# Antibody Fv substitutions against Prevotella RteC

Target, RteC protein from Prevotella: MDIDKLITEALDKVNKEIEKSRTGKDTDRALPIAMLLNIKLELTKMLGILDKTKYHPSYPRFLLDYPDTKLADILLDVSYKYKKMT

Starting Fv, with each chain numbered sequentially: VH: QVQLVQSGAEVKKPGASVKVSCKAFGYTFTDRLIHWVRQAPGQGLEWVGWIFPKNGKTRYAQKFQGRVTMTRDTSISTAYMELSRLRSDDTAVYYCARLRYTEDGIILSWGQGTMVTVSS VL: DIQMTQSPSSVSASVGDRVTIACQASQYVYMGLNWYQQRPGKAPQLLIYAADDLESGVPSRFSGSGSGTDFTLTINSLQPEDFATYYCQQLTLSTATFGGGTKLEIK

Folding the sequences together gives this model.
Amino acid sequence: MDIDKLITEALDKVNKEIEKSRTGKDTDRALPIAMLLNIKLELTKMLGILDKTKYHPSYPRFLLDYPDTKLADILLDVSYKYKKMT
Amino acid sequence: QVQLVQSGAEVKKPGASVKVSCKAFGYTFTDRLIHWVRQAPGQGLEWVGWIFPKNGKTRYAQKFQGRVTMTRDTSISTAYMELSRLRSDDTAVYYCARLRYTEDGIILSWGQGTMVTVSS
Amino acid sequence: DIQMTQSPSSVSASVGDRVTIACQASQYVYMGLNWYQQRPGKAPQLLIYAADDLESGVPSRFSGSGSGTDFTLTINSLQPEDFATYYCQQLTLSTATFGGGTKLEIK
């Protein structure tokens, strides 16, 4: 599994969700815009630092409040795979 | 120590309802989903649904839609599963389970189970 | 809804054998593919989480592998205490689904 490809795909999904929020097209199950913006910054940093010893994303624990959100599942998966790479 | 303690065994007749309780200890009850899973004698594990105690939102497996109601009382850290219009094939052990996040994944932590017997 | 298909439904094997149990998902499984062991008359116990991580106290003869839709549980050098039923489970924040189970009988 190609971790840089997974991160890039997650960034695309996060960017699309940000656009939905800014245009009022998001659902009531969407992640808050402030959370999406922070996750975008973290994913960008992860893509630039493909080394789990140098960067540890903090966003995963905040996703636990959003159990009915598919994007949260995807973002948890990415963080897990980032931690397992070497 | 995190623990889920369930109500005692129940014997019911067909057509009745049963309400199983699941009391949480050792963590902030509202922070994690409570899943309900059942197992009929000699059969596999079957997911019934979940409740999120923070807001009371639920999701039920399609098989149980219309017969199951999951609720909670946050003041006593207790989740409930009520199954109505019982039939003999609802005889099973019913488990509650808390969602748990670890550094390496997500898992369920299980209660001890509640035997529900439906017989004439 | 995601469906989890386990195979075989039962297997008979001898002490010392290698046994492999398969689990196939109808959709991509994000991270939470878990394996449980259930001995007769007991509650299910977690063996493996996140497809390949052993739960604390689980013997190293158990291993998990796979990703996406295809997963396996392997028991190397089968022991008498491994007589049990094994379940895979998909678990995400939004869903939980179990496989149908594999009953392992020891000759």

All structures and changes in binding here are computational predictions, and none is confirmed by measurement.

## Round 1

The light chain takes Y to N at position 30, D to V at 52 and L to R at 93. Y30 lies against target K70, I74 and D77, and D52 pairs with target K84. L93 nestles among target L63, L64, A72 and L76, with a backbone hydrogen bond to D73.

The variant's predicted affinity comes out far behind the starting design, which remains the running best. No reliable pose emerges. Charge in a hydrophobic patch is a plausible cause, though no substitution is isolated.

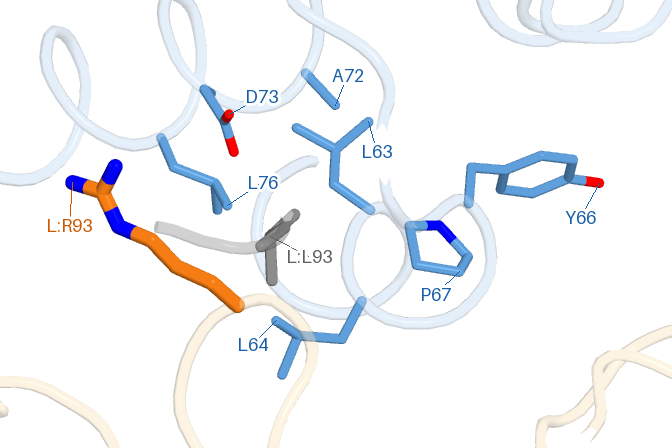
Light L to R at position 93 near target L63, L64 and L76, with the old side chain gray, the new one orange and target residues blue. The close-ups each come from a single predicted structure, whose polar contacts are dashed; some don't hold up in repeat predictions, and the text doesn't count them.

## Round 2

The substitutions are I to F at heavy position 106 and S to T at light position 94. Heavy I106 has no stable contact, while light S94 hydrogen-bonds to target D73.

With both in place, the binder is predicted to far outperform the running best, and both carry forward. Heavy F106 reaches target L64 and L76. Light T94 keeps the hydrogen bond, adds a backbone one to target D73, and rests against P67 and D73. Heavy W50 and R59 lose contact with target D68. The larger ring and extra methyl probably improve nonpolar packing, in unknown shares.

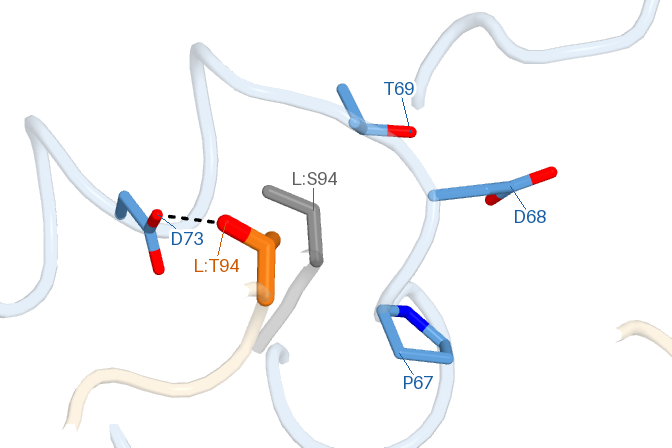
Light S to T at position 94, with target P67 and D73.

## Round 3

The substitutions are K to Y at heavy position 54 and T to H at light position 92. Heavy K54 forms a salt bridge with target D65, and light T92 hydrogen-bonds to target D73.

Against the target, the variant is predicted to perform far worse than the running best and is dropped. Its placement is uncertain. Tyrosine cannot replace the charge pair, and histidine may fit poorly beside target D73.

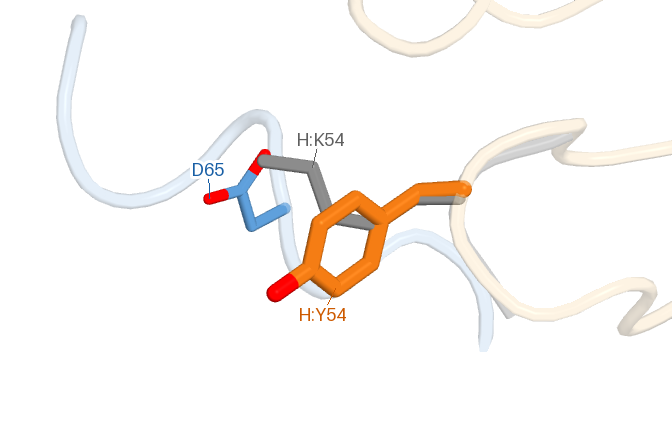
Heavy K to Y at position 54 beside target D65, with the variant laid onto the earlier design's pose.

## Round 4

Heavy F to Q at position 106 accompanies light Y to T at 28 and T to Y at 94. Heavy F106 covers target L64 and L76, light Y28 hydrogen-bonds to target K81, and light T94 engages target P67 and D73.

This variant is a far weaker predicted binder than the running best and is set aside. It has no dependable pose. Glutamine may suit the leucines poorly, threonine may fall short of target K81, and tyrosine may crowd target D73.

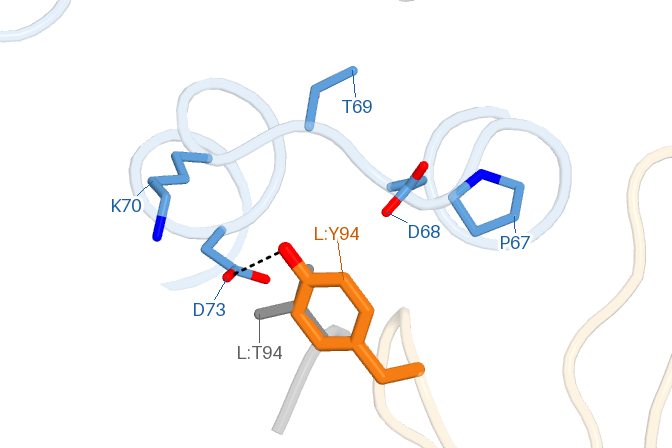
Light T to Y at position 94, with target P67, T69 and D73.

## Round 5

The substitutions are F to G at heavy position 106 and A to H at light position 51. Heavy F106 sits on target L64 and L76, while light A51 grazes target Y80.

Computed affinity comes out far behind the running best, which stays. The complex is unresolved. Glycine presumably uncovers the leucines, though the added bulk of histidine could also matter.

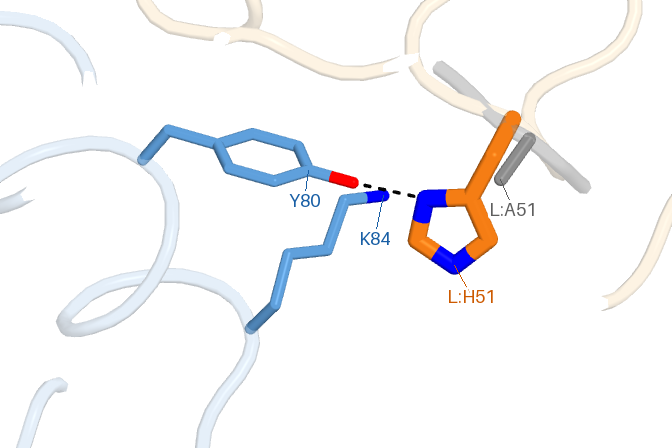
Light A to H at position 51, with target Y80 and K84.

## Round 6

The heavy chain takes L to V at position 33 and F to L at 106. L33 touches target P67, and F106 spans target L64 and L76.

With these in place, the binder is predicted to underperform the running best, so neither is kept. Heavy V33 still meets target P67, but heavy L106 only brushes target L64, and heavy Y101 loses target P60 and L76. This suggests that position 106 needs reach as well as hydrophobicity.

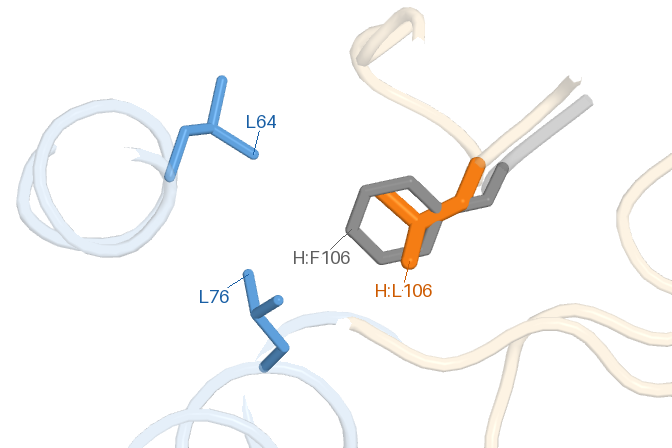
Heavy F to L at position 106, with target L64 and L76.

## Round 7

Heavy E to Q at position 103 and F to R at 106 join light D to I at 53. Heavy E103 and light D53 form salt bridges with target K83 and K84 respectively, and heavy F106 contacts target L64 and L76.

Against the target, the modelled variant performs far worse than the running best and is discarded. No clear binding mode appears. Likely costs are removing acids that face lysines and bringing charge to the leucines.

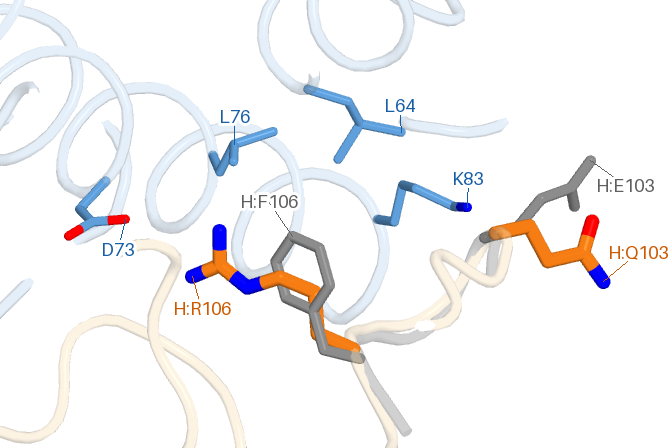
Heavy F to R at position 106 and E to Q at 103, with target L64, L76 and K83.

## Round 8

Heavy F to M at position 106 comes with light Y to K at 30 and T to S at 94. Heavy F106 meets target L64 and L76, light Y30 target I74 and D77, and light T94 target P67 and D73.

The variant is expected to be a far weaker binder than the running best and is not kept. It cannot be placed reliably. Each substitution removes a ring or methyl, so poorer packing is a reasonable guess.

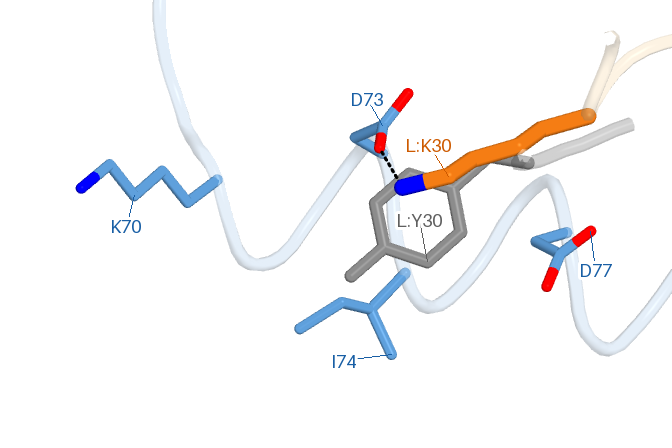
Light Y to K at position 30, with target K70, I74 and D77.

## Round 9

Heavy D to W at position 104 accompanies light Y to L at 28 and L to W at 93. Heavy D104 pairs with target K83, and light Y28 hydrogen-bonds to target K81. Light L93 contacts target L64, P67, D73 and L76.

Predicted affinity comes out far behind the running best, which stands. There is no trustworthy pose. Polar partners are removed, and tryptophan may overfill the space around light position 93.

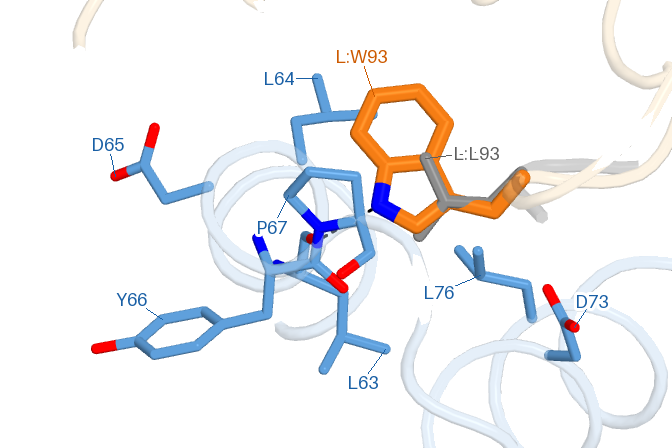
Light L to W at position 93, with target L64, P67 and L76.

## Round 10

Heavy L to V at position 33 and R to E at 100 join light G to P at 32. Heavy L33 rests on target P67, heavy R100 has no lasting contact, and light G32 skims target Y80.

With these in place, the binder is predicted to outperform the running best, and all three carry forward. Light P32 now sits against target Y80, while light A50 loses its hold there. Heavy V33 keeps target P67, and heavy E100 stays unengaged. Proline may help by offering the tyrosine a nonpolar ring and stiffening the loop, but its effect is not isolated.

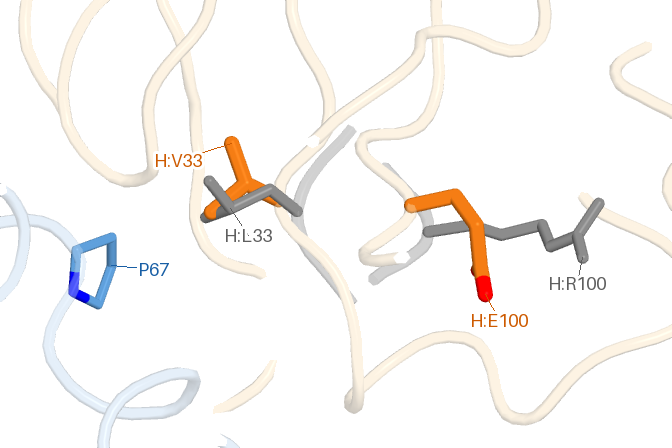
Heavy L to V at position 33 and R to E at 100, with target P67.

## Round 11

The heavy chain takes V to L at position 33, L to R at 99 and E to R at 100. Of the old residues, only V33 has a regular partner, target P67.

Against the target, the variant is computed to perform far worse than the running best and is dropped. Heavy L33 retains target P67, and heavy R99 grazes target L64 and P67. Light Y30 loses target I74, light M31 loses target Y80, and light T92 loses its hydrogen bond to target D73. Arginine beside the hydrophobic patch may unsettle the fit.

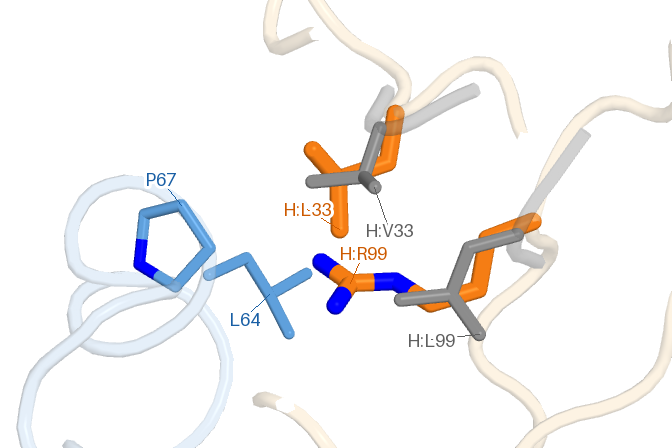
Heavy V to L at position 33 and L to R at 99, with target L64 and P67.

## Round 12

The substitutions are V to L at heavy position 33 and P to G at light position 32. The old residues touch target P67 and Y80 respectively.

This variant is a weaker predicted binder than the running best and is set aside. Heavy L33 preserves its contact, but light G32 hardly reaches target Y80, and light M31 no longer lies against target D77. Losing proline seems the likelier cause.

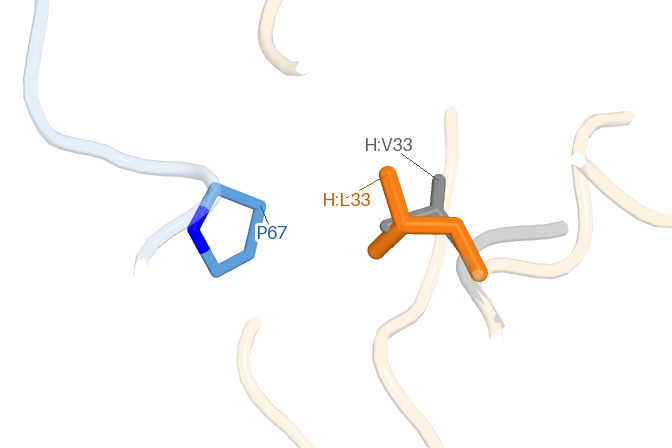
Heavy V to L at position 33, with target P67.

## Round 13

Heavy V to L at position 33 and E to R at 100 accompany light A to S at 96. Heavy V33 touches target P67, while the other two have no consistent contact.

Predicted affinity comes out ahead of the running best, and all three carry forward. Heavy L33 keeps target P67, while heavy R100 and light S96 stay unengaged. Light Y30 gains target D73, and heavy W50 loses target D68. These contacts do not explain the gain. Round 11 shares both heavy reversions, which points to heavy R99 as its likely liability.

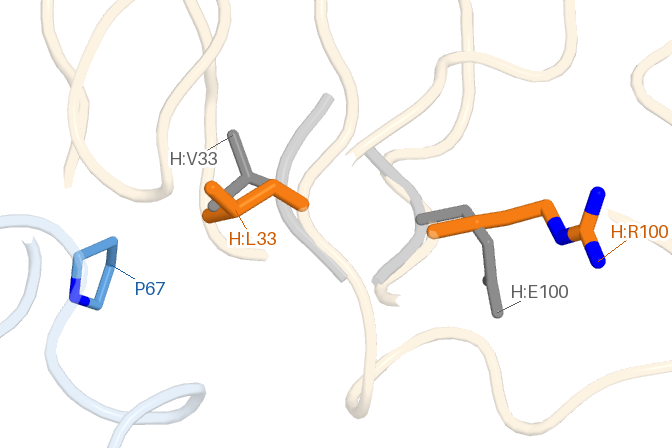
Heavy V to L at position 33 and E to R at 100, with target P67.

## Round 14

Heavy L to A at position 108 joins light V to G at 29 and T to S at 94. Only light T94 steadily engages the target, at P67 and D73.

With these in place, the binder is predicted to fall far short of the running best, and none is kept. Its pose is uncertain. Serine lacks threonine's methyl, and the other truncations may remove internal support for the loops.

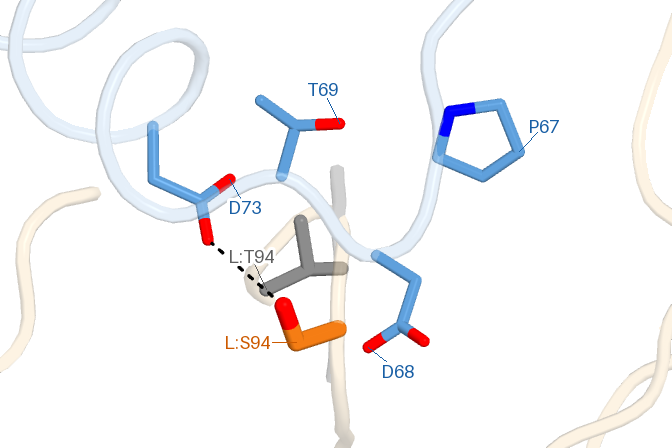
Light T to S at position 94, with target P67 and D73.

## Round 15

Heavy L to W at position 33 comes with light M to F at 31 and A to P at 50. Heavy L33 meets target P67, and light A50 brushes target Y80. Light M31 lies across target L76, D77 and Y80, with a backbone hydrogen bond to D77.

Against the target, the variant is predicted to perform far worse than the running best and is discarded. No convincing complex forms. The aromatic rings may be too bulky, or proline may distort its loop.

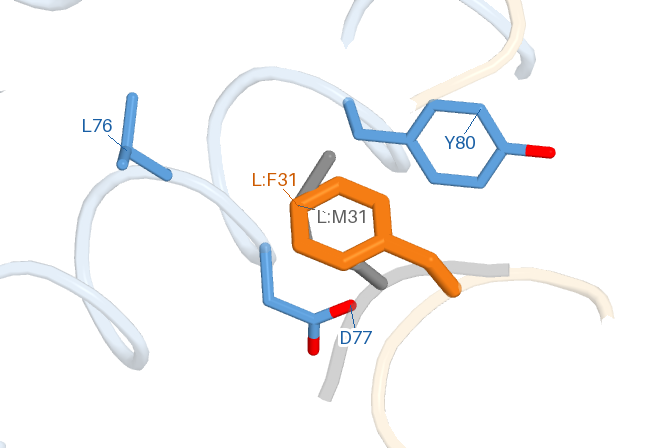
Light M to F at position 31, with target L76, D77 and Y80.

## Round 16

The substitutions are E to W at heavy position 103 and P to L at light position 32. Heavy E103 forms a salt bridge with target K83, and light P32 rests on target Y80.

This variant is a far weaker predicted binder than the running best, which stays. Both new residues touch the same partners, but the salt bridge is gone. Target K84 also loses heavy D104 while gaining light D52. Lost charge pairing, a looser light loop or both may be responsible.

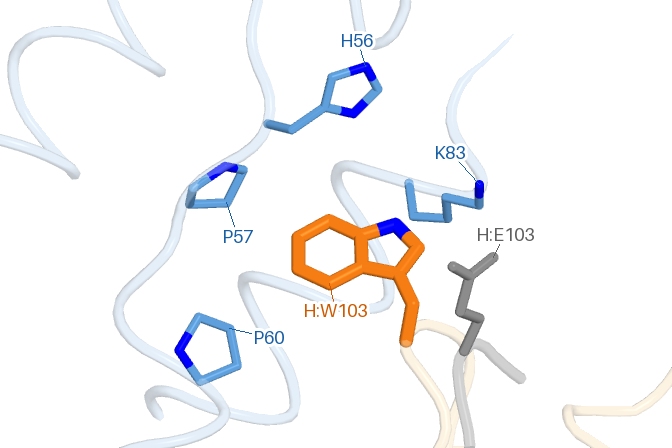
Heavy E to W at position 103, with target H56, P57, P60 and K83.

## What the predictions favor

The overall best is the round 13 design, predicted to bind far better than the start. It carries I to F at heavy position 106, plus light G to P at 32, S to T at 94 and A to S at 96.

Final Fv: VH: QVQLVQSGAEVKKPGASVKVSCKAFGYTFTDRLIHWVRQAPGQGLEWVGWIFPKNGKTRYAQKFQGRVTMTRDTSISTAYMELSRLRSDDTAVYYCARLRYTEDGFILSWGQGTMVTVSS VL: DIQMTQSPSSVSASVGDRVTIACQASQYVYMPLNWYQQRPGKAPQLLIYAADDLESGVPSRFSGSGSGTDFTLTINSLQPEDFATYYCQQLTLTTSTFGGGTKLEIK

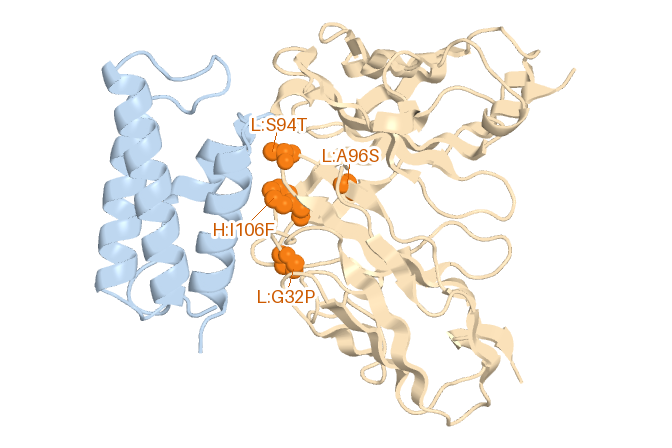
The whole final complex, with the target pale blue, the binder pale orange and side chains that differ from the start as orange spheres.

Because substitutions come in groups, individual preferences are inferred. The predictions favor fitted hydrophobic cover over target L64, P67 and L76, from aromatic heavy Y101 and F106, light L93, and leucine or valine at heavy 33. Along the target helix from D73 to Y80, they favor light Y30, flexible M31 and compact P32, with light T94 supplying both packing and hydrogen bonds at target D73.

Around this core they favor complementary polar groups: heavy K54 for target D65, light Y28 for target K81, and acids at heavy 103, heavy 104 and light 53 for target K83 and K84. They disfavor removing these partners, putting arginine at the hydrophobic patch, replacing the ring at heavy 106, and forcing large aromatics into heavy 33 or light 31, 93 and 94.